# Side-chain replacements in a nanobody directed at a HEAT repeat protein

Target, a HEAT repeat domain-containing protein from Zooshikellaceae: MPSSIEQKLNNWDGKSTDTISSIYNQYVNSKVFIPTLVTLTKSTQLQKGATWLLKKYCENALKLSDNHIVEIYQNTCSLTSWEAKLHILQCIPYMPIKHVSVKAVEIFLRQCLSERNKFVRAWAYHGFYELATQHPTFQQEVKAFFEMALRDEPASVKARIRNILKQPEAKWLKQ

Starting nanobody (VHH), the binder: DVQLQASGGGSVQAGGSLRLSCVASQNVARFFEMGWYRQVPGSQRERVALIRHGGTKYAGSVEGRFTISRDNAKNSIYLQMNNLKPEDSAVYYCRAWRDDEYWGQGTQVTVSS

Structure prediction before any mutation:
């Protein structure tokens, strides 16, 4: 039988924030909440809601286990919804990129840079900043991506990039 | 809407220790990055230590002597400063970043020979 979380996400219209916030509040303290959501990221039908709930969890300063983070990164190949991709991109600053996850994250970020949705592209650049900060071998390539983006991307994407460039820890981007 | 309050500065002899605290008006784990910076009059503010969800970084001059930490329950980050040297004398500022950046008021650290 589907879990109670799965049943409620099936009934969500994909739009109502009151409804999905109520699901979050009802289940956030359940021991099966995170394991269930991580599994549901692989579901084409339920990934939008599952990733929304994962994002909310991170933004409320709750900690994901290392094993769940690795599994979330492994499952990014199953993401088809631009909203689900955006939600996971926005989780990356809360999710350390261990060596085992580097390849999956790199592939995911490159796919997200090709997305039509400019918010997805903006957060893909932010994700590349996180990847290169933690794994310096990417810094030269990511610097080239940022230089191209400042030439070619819409104003809202450039604004996110300029915000990153202002950070004291972004010196390698400005060399 | 985000307020940071730094404290714990003071005067200490070389070789001594101090612990700085920074209390945030929000849960500190929501920020992408927090850190400690310091400034001597006439110089630019320099990074001392930072903490992210993926780990910590330190300025080379303080590595091995200073430790940054985060306590989510107290909405705080700390800087434990051991084996202090006169060159560590400065005003210390805490910083938080998510989409906007926020700075605390400074706390003076003075290390005498």
């Amino acid at each position: 039988m589907p879990s109670s979380i799965e049943q409620k996400l099936n009934n969500w219209d994909g739009k109502s924030t009151d409804t999905i916030s109520s699901i979050y509040n009802q289940y956030v303290n359940s021991k099966v909440f995170i394991p269930t959501l991580v599994t549901l990221t692989k579901s084409t039908q339920l990934q939008k809601g599952a990733t929304w709930l994962l994002k909310k969890y991170c933004e409320n300063a709750l900690k994901l286990s290392d094993n769940h983070i690795v599994e979330i990164y492994q499952n990014t190949c199953s993401l088809t919804s631009w909203e689900a991709k955006l939600h996971i991109l926005q989780c990356i600053p809360y999710m350390p990129i261990k060596h085992v996850s580097v390849k999956a994250v790199e592939i995911f970020l490159r796919q997200c840079l090709s997305e039509r949705n400019k918010f997805v592209r903006a957060w893909a650049y932010h994700g590349f900043y996180e990847l290169a900060t933690q794994h310096p071998t990417f810094q030269q390539e990511v610097k080239a991506f940022f230089e191209m983006a400042l030439r070619d991307e819409p104003a809202s994407v450039k604004a996110r990039i300029r915000n990153i460039l202002k950070q004291p820890e972004a010196k390698w981007l400005k060399q | 809407d985000v307020q940071l309050q730094a404290s714990g500065g003071g005067s200490v002899q070389a070789g001594g220790s101090l612990r700085l605290s920074c209390v945030a008006s929000q849960n500190v784990a929501r920020f992408f990055e927090m850190g400690w910076y310091r400034q001597v009059p006439g110089s630019q503010r320099e990074r001392v230590a930072l903490i992210r969800h993926g780990g910590t970084k330190y300025a080379g001059s303080v590595e091995g002597r200073f430790t940054i930490s985060r306590d989510n329950a107290k909405n705080s980050i700390y800087l434990q400063m051991n084996n202090l040297k006169p060159e560590d004398s400065a005003v210390y500022y805490c910083r938080a970043w998510r989409d906007d950046e926020y700075w605390g008021q400074g706390t003076q650290v003075t290390v005498s020979s």

Residues were numbered sequentially along each chain, not by an antibody scheme. All structures and binding effects described here were predicted by computation, and none was measured.

The site comprised several target helices and nearby loops. Target Pro93, Tyr94, Trp123 and His126 formed a patch of ring-bearing side chains facing the binder's CDR1 loop, with Glu59 and Ala61 to one side. Target Tyr129, Arg160, Asn163 and Gln167 met CDR3, while the loop bearing Pro168 and Glu169 lay against the binder's framework and CDR2.

## The Tyr94 patch and its surroundings

The first variant, F32P, replaced binder Phe32 in CDR1, which rested against target Pro93, Tyr94, Trp123 and His126. Predicted affinity decreased greatly relative to the starting sequence, which remained the working design. No reliable pose was obtained, so new contacts could not be assigned. Proline removes the aromatic ring and constrains the backbone, and either change could have been responsible.

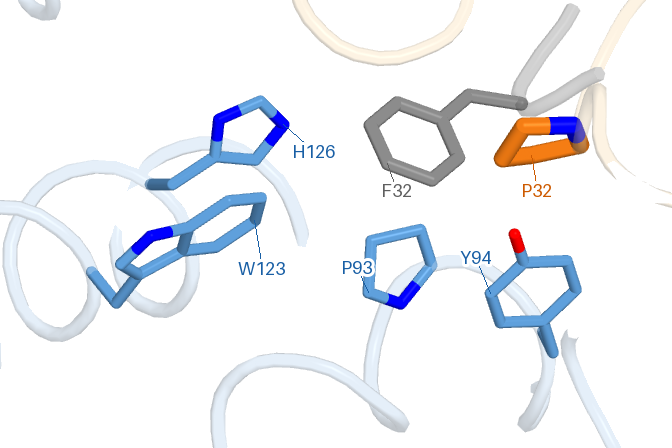
F32P beside target Pro93, Tyr94, Trp123 and His126, with the old side chain in gray, the new one in orange and target residues in blue. Throughout, dashed lines are the polar contacts of just the one model drawn; a bond that most other predictions lack is treated as absent in the text.

In CDR2, H53P replaced binder His53, which lay against target Tyr94. Following this replacement, the binder was predicted to bind less tightly. Pro53 still touched Tyr94, so the contacts did not explain the decline. Proline may have strained the loop or made a poorer partner for tyrosine than the flat imidazole ring.

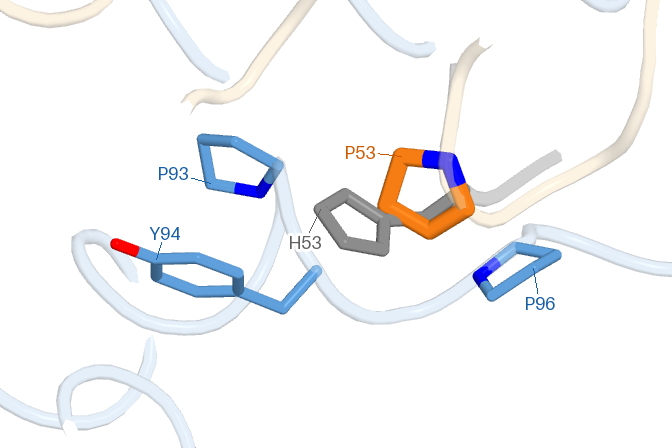
H53P with target Pro93, Tyr94 and Pro96.

The next variant combined R30V in CDR1 with R98K in CDR3. Binder Arg30 had made a backbone hydrogen bond to target Tyr94, and binder Arg98 a salt bridge with target Glu59 and a hydrogen bond to Tyr94. The computation placed the pair above the working design, and both replacements were carried forward. Val30 kept the backbone bond, which needs no particular side chain, and added contact with target Ala61. Lys98 kept the salt bridge but not the hydrogen bond. Nonpolar contact between valine and alanine may have helped, although neither replacement was tested alone.

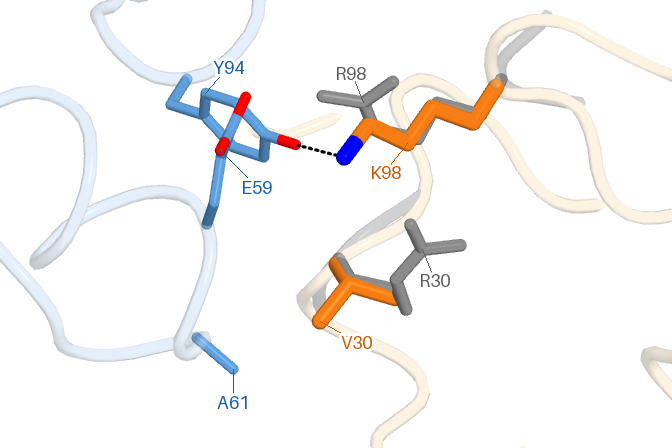
R30V and R98K with target Glu59, Ala61 and Tyr94.

F32I exchanged the binder ring lying on target Pro93, Tyr94, Trp123 and His126 for a branched aliphatic side chain. Binding was expected to be much weaker than that of the working design. The complex could not be modelled with confidence, and the result suggested that hydrophobicity alone was insufficient here.

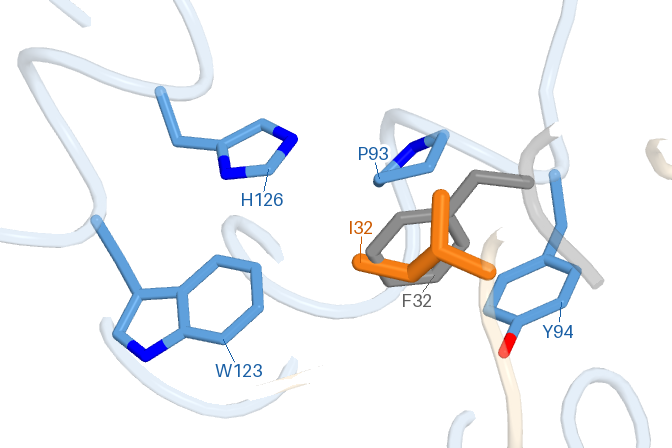
F32I with target Pro93, Tyr94, Trp123 and His126.

H53P was then applied to the updated binder, again removing the histidine beside target Tyr94. Given this replacement, the binder was predicted to bind worse. Proline maintained the Tyr94 contact as before, so the cost probably lay in the quality of that contact or in loop shape.

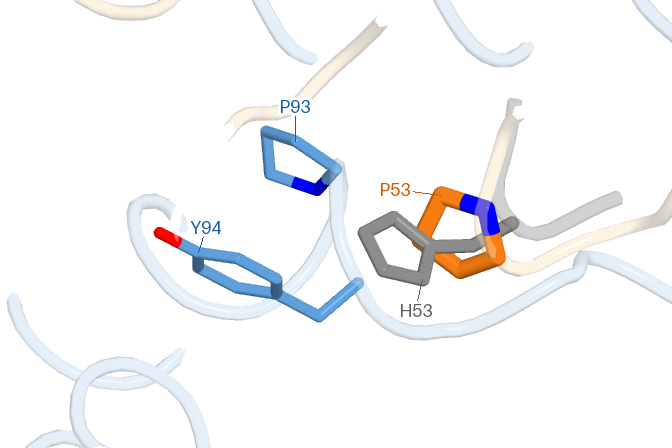
H53P with target Pro93 and Tyr94.

F32P was also repeated in this background, where binder Phe32 still spanned target Pro93, Tyr94, Trp123 and His126. Computed affinity fell far below that of the working design. Again no dependable pose emerged, suggesting that binder Val30 and Lys98 could not compensate for the missing ring.

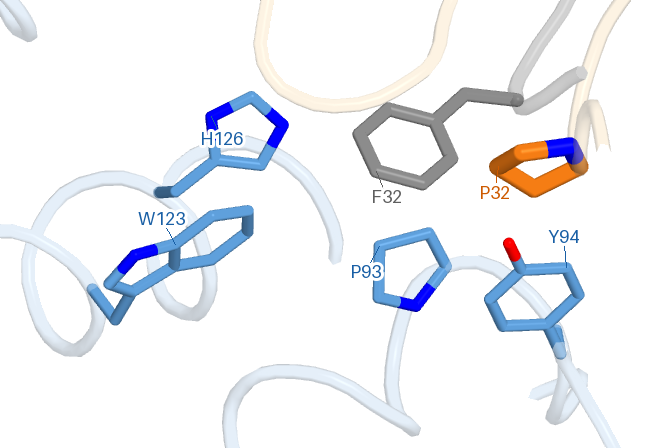
F32P with target Pro93, Tyr94, Trp123 and His126.

## Charged residues of CDR2 and CDR3

R52T replaced binder Arg52 in CDR2, which in the working design formed a salt bridge with target Glu130. After this change, modelled binding was less tight. Thr52 made no persistent contact with the target. Elsewhere, binder Glu33 gained a hydrogen bond to target Tyr129, and binder Lys57 lost contact with target Glu169. Threonine is short and uncharged, so loss of the ion pair was the likely cause.

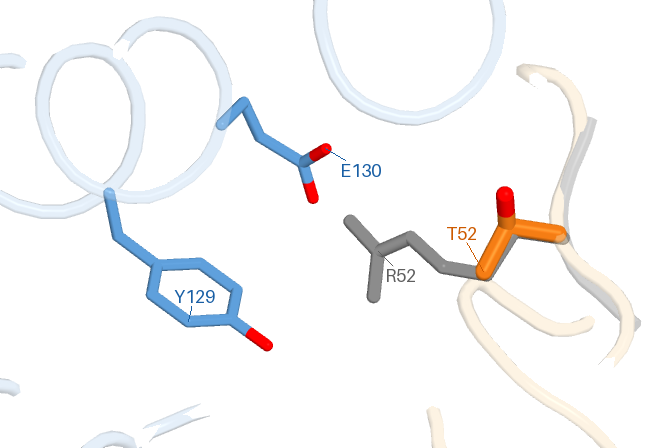
R52T with target Tyr129 and Glu130.

E101G removed the side chain of binder Glu101, a CDR3 residue with no lasting target contact. The prediction ranked this variant above the working design, and it was adopted. Gly101 was equally detached, but binder Trp97 gained contact with target Ile164. Binder Lys57 lost its contact with target Glu169, and binder Lys98 its salt bridge with target Glu59. The benefit was presumably indirect, with a more flexible loop perhaps letting the tryptophan settle against a nonpolar neighbor.

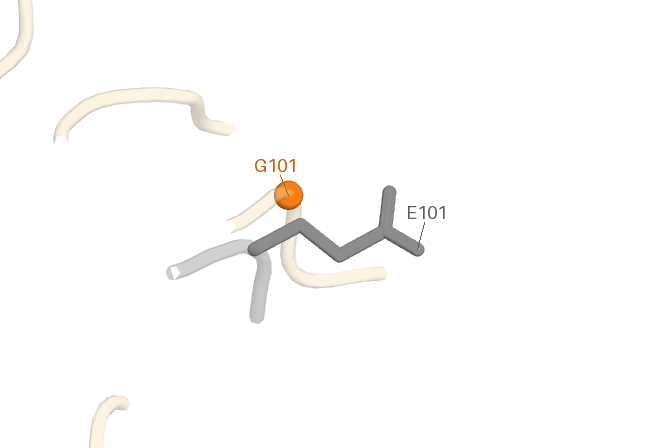
E101G, with no target residue near enough to be drawn.

## CDR1 and CDR2 around Ala61 and Tyr94

A29G and F32P were introduced together in CDR1. Binder Ala29 had touched target Ala61, and binder Phe32 had covered target Pro93, Tyr94, Trp123 and His126. Expected binding was weaker than that of the working design. Gly29 only grazed Ala61 and Tyr94, while Pro32 reached just Pro93 and Tyr94. Hydrogen bonds appeared from binder Tyr37 to target Glu169 and from binder Trp97 to target Gln167, but binder Asn27 parted from target Ala61, and Trp97 from target Ile164. Earlier variants pointed to the proline as the liability, though this one could not separate the two replacements.

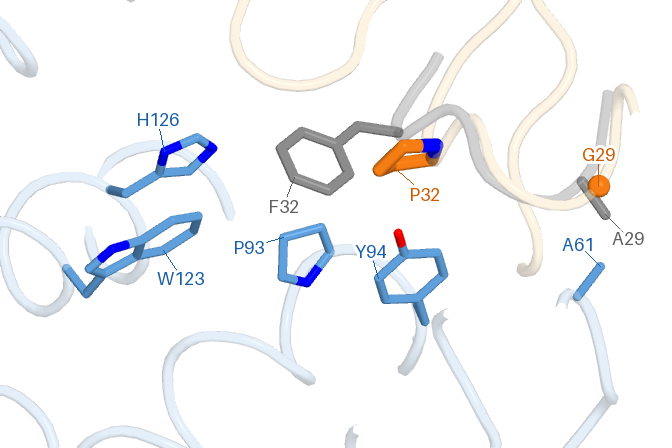
A29G and F32P with target Ala61, Pro93, Tyr94, Trp123 and His126.

H53P was next examined in the design containing Gly101, where binder His53 still leaned on target Tyr94. With proline there, the binder was again predicted to bind worse. The Tyr94 contact persisted, but binder Asn27 no longer met target Ala61, which may have reflected a disturbance spreading from CDR2 to CDR1.

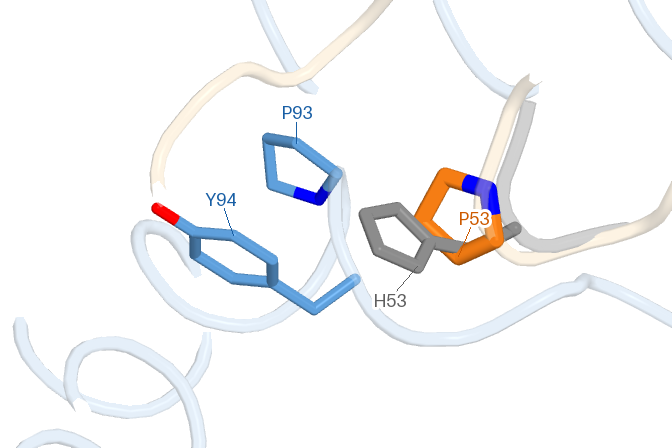
H53P beside target Pro93 and Tyr94.

E33D shortened binder Glu33, a CDR1 residue in only marginal contact with target Glu169. Predicted affinity decreased sharply relative to the working design. Asp33 had no stable partner on the target, and the binder took up a different pose. So faint a contact hardly explained so large an effect. Because the charge was preserved, the length of glutamate may have mattered for organizing the binder's own loops.

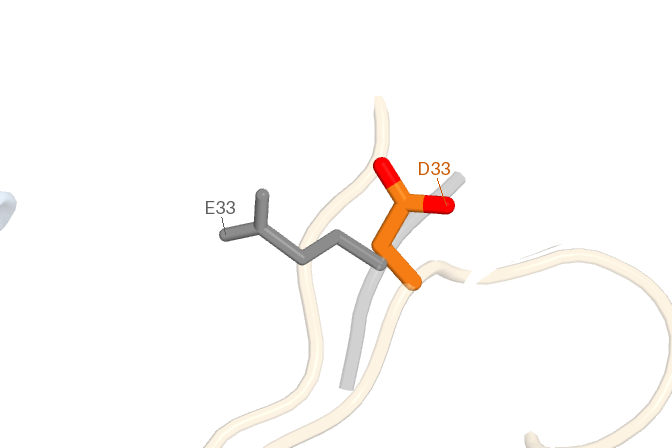
E33D, with the old binder laid onto the new pose and no target residue close enough to be drawn.

F32P was then made alone in the same working design, replacing the binder ring that contacted target Pro93, Tyr94, Trp123 and His126. The resulting binder was predicted to bind far less tightly. Pro32 retained Pro93 and Tyr94 but fell short of Trp123 and His126. Binder Trp103 gained contact with target Pro168, and binder Asn27 lost target Ala61. Incomplete coverage of the aromatic patch probably contributed to the loss.

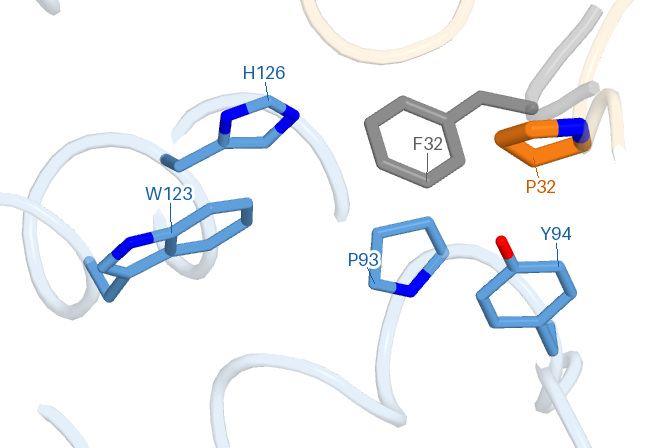
F32P beside target Pro93, Tyr94, Trp123 and His126.

A29G alone removed the methyl group of binder Ala29, which sat against target Ala61. The computation placed this variant above the working design, and Gly29 was carried forward. Glycine merely brushed target Ala61 and Tyr94, while binder Tyr37 in the framework gained a hydrogen bond to target Glu169. A smaller, more flexible residue may have allowed the whole binder to seat better. The result also implicated F32P in the decline of the earlier double variant.

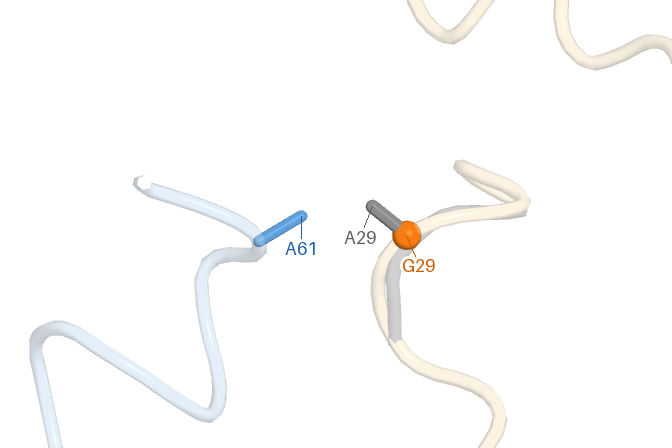
A29G with target Ala61.

F32L put leucine in place of the binder phenylalanine nestled among target Pro93, Tyr94, Trp123 and His126. Binding was expected to be far weaker than that of the working design. Leu32 touched only Pro93 and Tyr94. Binder His53 gained contact with target Pro93, and binder Lys57 a salt bridge with target Glu169. However, Glu169 lost its hydrogen bond from binder Tyr37 and its packing with binder Arg47, and binder Trp97 left target Tyr129. Since leucine lacks proline's backbone constraint, the reach and flat face of phenylalanine appeared to be what mattered.

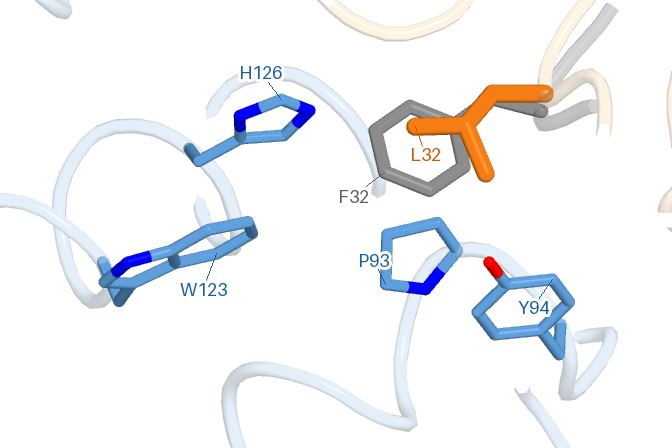
F32L with target Pro93, Tyr94, Trp123 and His126.

H53R replaced the binder histidine adjoining target Tyr94 with a long, positively charged side chain. Given arginine, the binder was predicted to bind worse. Arg53 nevertheless contacted target Ala61 and Tyr94 and hydrogen-bonded to the backbone of target Cys58 and Leu62, while binder Arg52 gained a hydrogen bond to the backbone of target Pro93. These added contacts did not account for the outcome. Immobilizing and desolvating arginine may have cost more than they returned, and together with H53P the result suggested a preference for a compact aromatic ring.

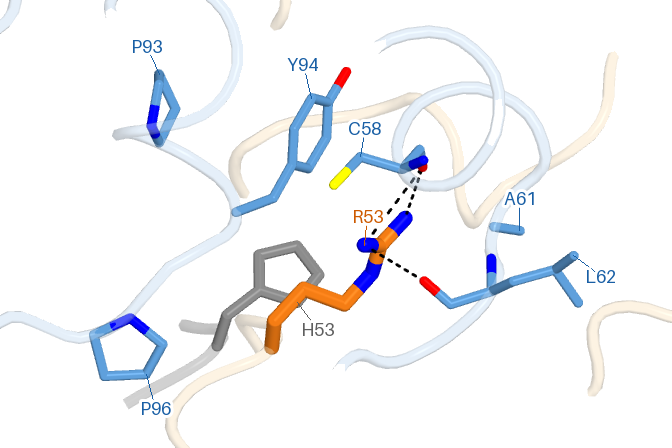
H53R with target Cys58, Ala61, Leu62, Pro93, Tyr94 and Pro96.

F32V placed a small branched residue where binder Phe32 had engaged target Pro93, Tyr94, Trp123 and His126. Modelled affinity decreased greatly relative to the working design. Val32 reached only Pro93, and binder Trp97 lost contact with target Ile164. Like the other nonaromatic residues tried here, valine seemed unable to fill the patch.

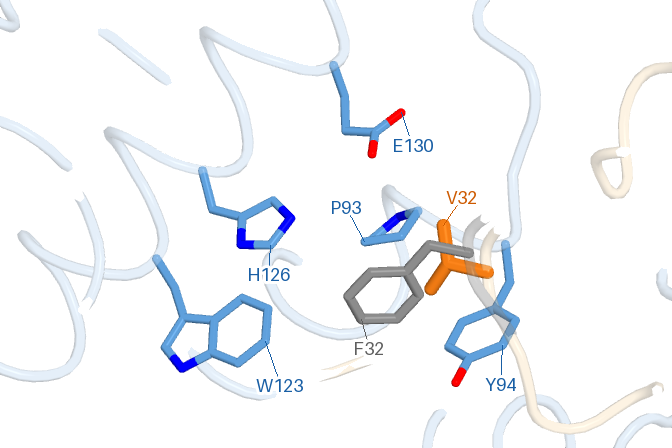
F32V with target Pro93, Tyr94, Trp123, His126 and Glu130.

G29P replaced binder Gly29, which lightly touched target Ala61 and Tyr94. Following this replacement, predicted binding was less tight. Pro29 contacted target Glu59, and binder Val30 gained contacts with target Ala61 and Tyr94, so lost contact was not the explanation. The preference for glycine over both alanine and proline suggested that small size or backbone freedom was worth more here than local packing.

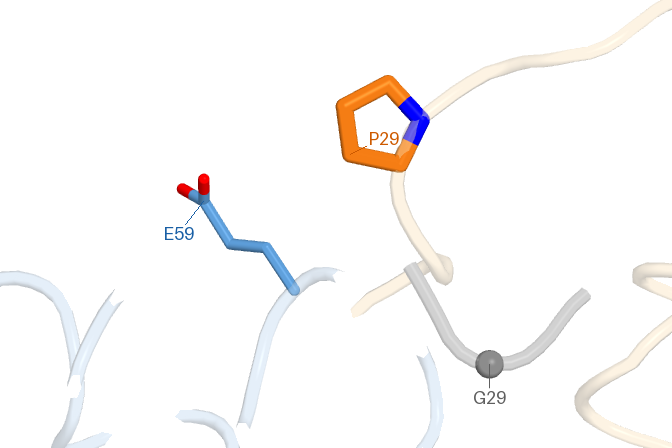
G29P with target Glu59, the old binder laid onto the new pose.

## The interface as a whole

The best design carried A29G, R30V, R98K and E101G. It was predicted to bind far better than the starting nanobody, and its interface was modelled with confidence.

Final sequence: DVQLQASGGGSVQAGGSLRLSCVASQNVGVFFEMGWYRQVPGSQRERVALIRHGGTKYAGSVEGRFTISRDNAKNSIYLQMNNLKPEDSAVYYCRAWKDDGYWGQGTQVTVSS

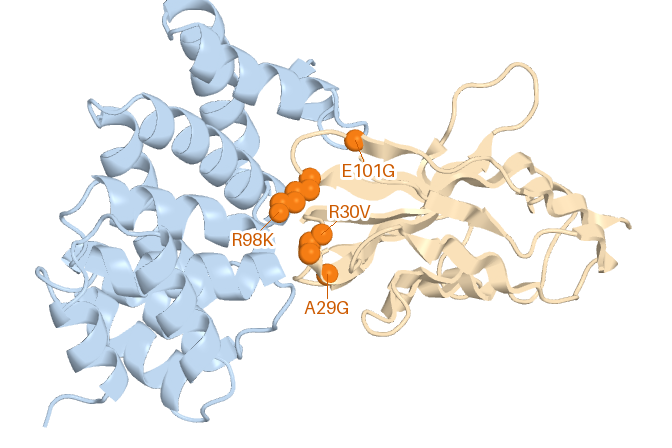
The final complex, with the target in pale blue, the binder in pale orange and side chains that differ from the start as orange spheres.

Above all, the predictions favored phenylalanine at binder position 32, spanning target Pro93, Tyr94, Trp123 and His126. They also favored binder His53 against target Tyr94, a long cationic side chain at binder position 52 for target Glu130, and glutamate at binder position 33. Glycine was preferred at the peripheral binder positions 29 and 101, and Val30 with Lys98 was favored as a pair, with the backbone of Val30 bonded to target Tyr94.

The rest of the modelled interface was never varied, so its requirements could only be inferred. The large ring of binder Trp97 lay on target His126, Tyr129, Ile164 and Gln167. Binder Trp97, Asp99 and Asp100 hydrogen-bonded to target Asn163, and binder Arg95 to target Gln167. Binder Asp99 and Arg47 complemented the charges of target Arg160 and Glu169, respectively, while binder Tyr37 and Leu50 held the target loop bearing Pro168 and Glu169.

The predictions disfavored aliphatic residues at binder position 32, proline at 29, 32 or 53, arginine at 53, and shortened side chains at 33 or 52. Additional contacts alone were no guarantee of stronger predicted binding.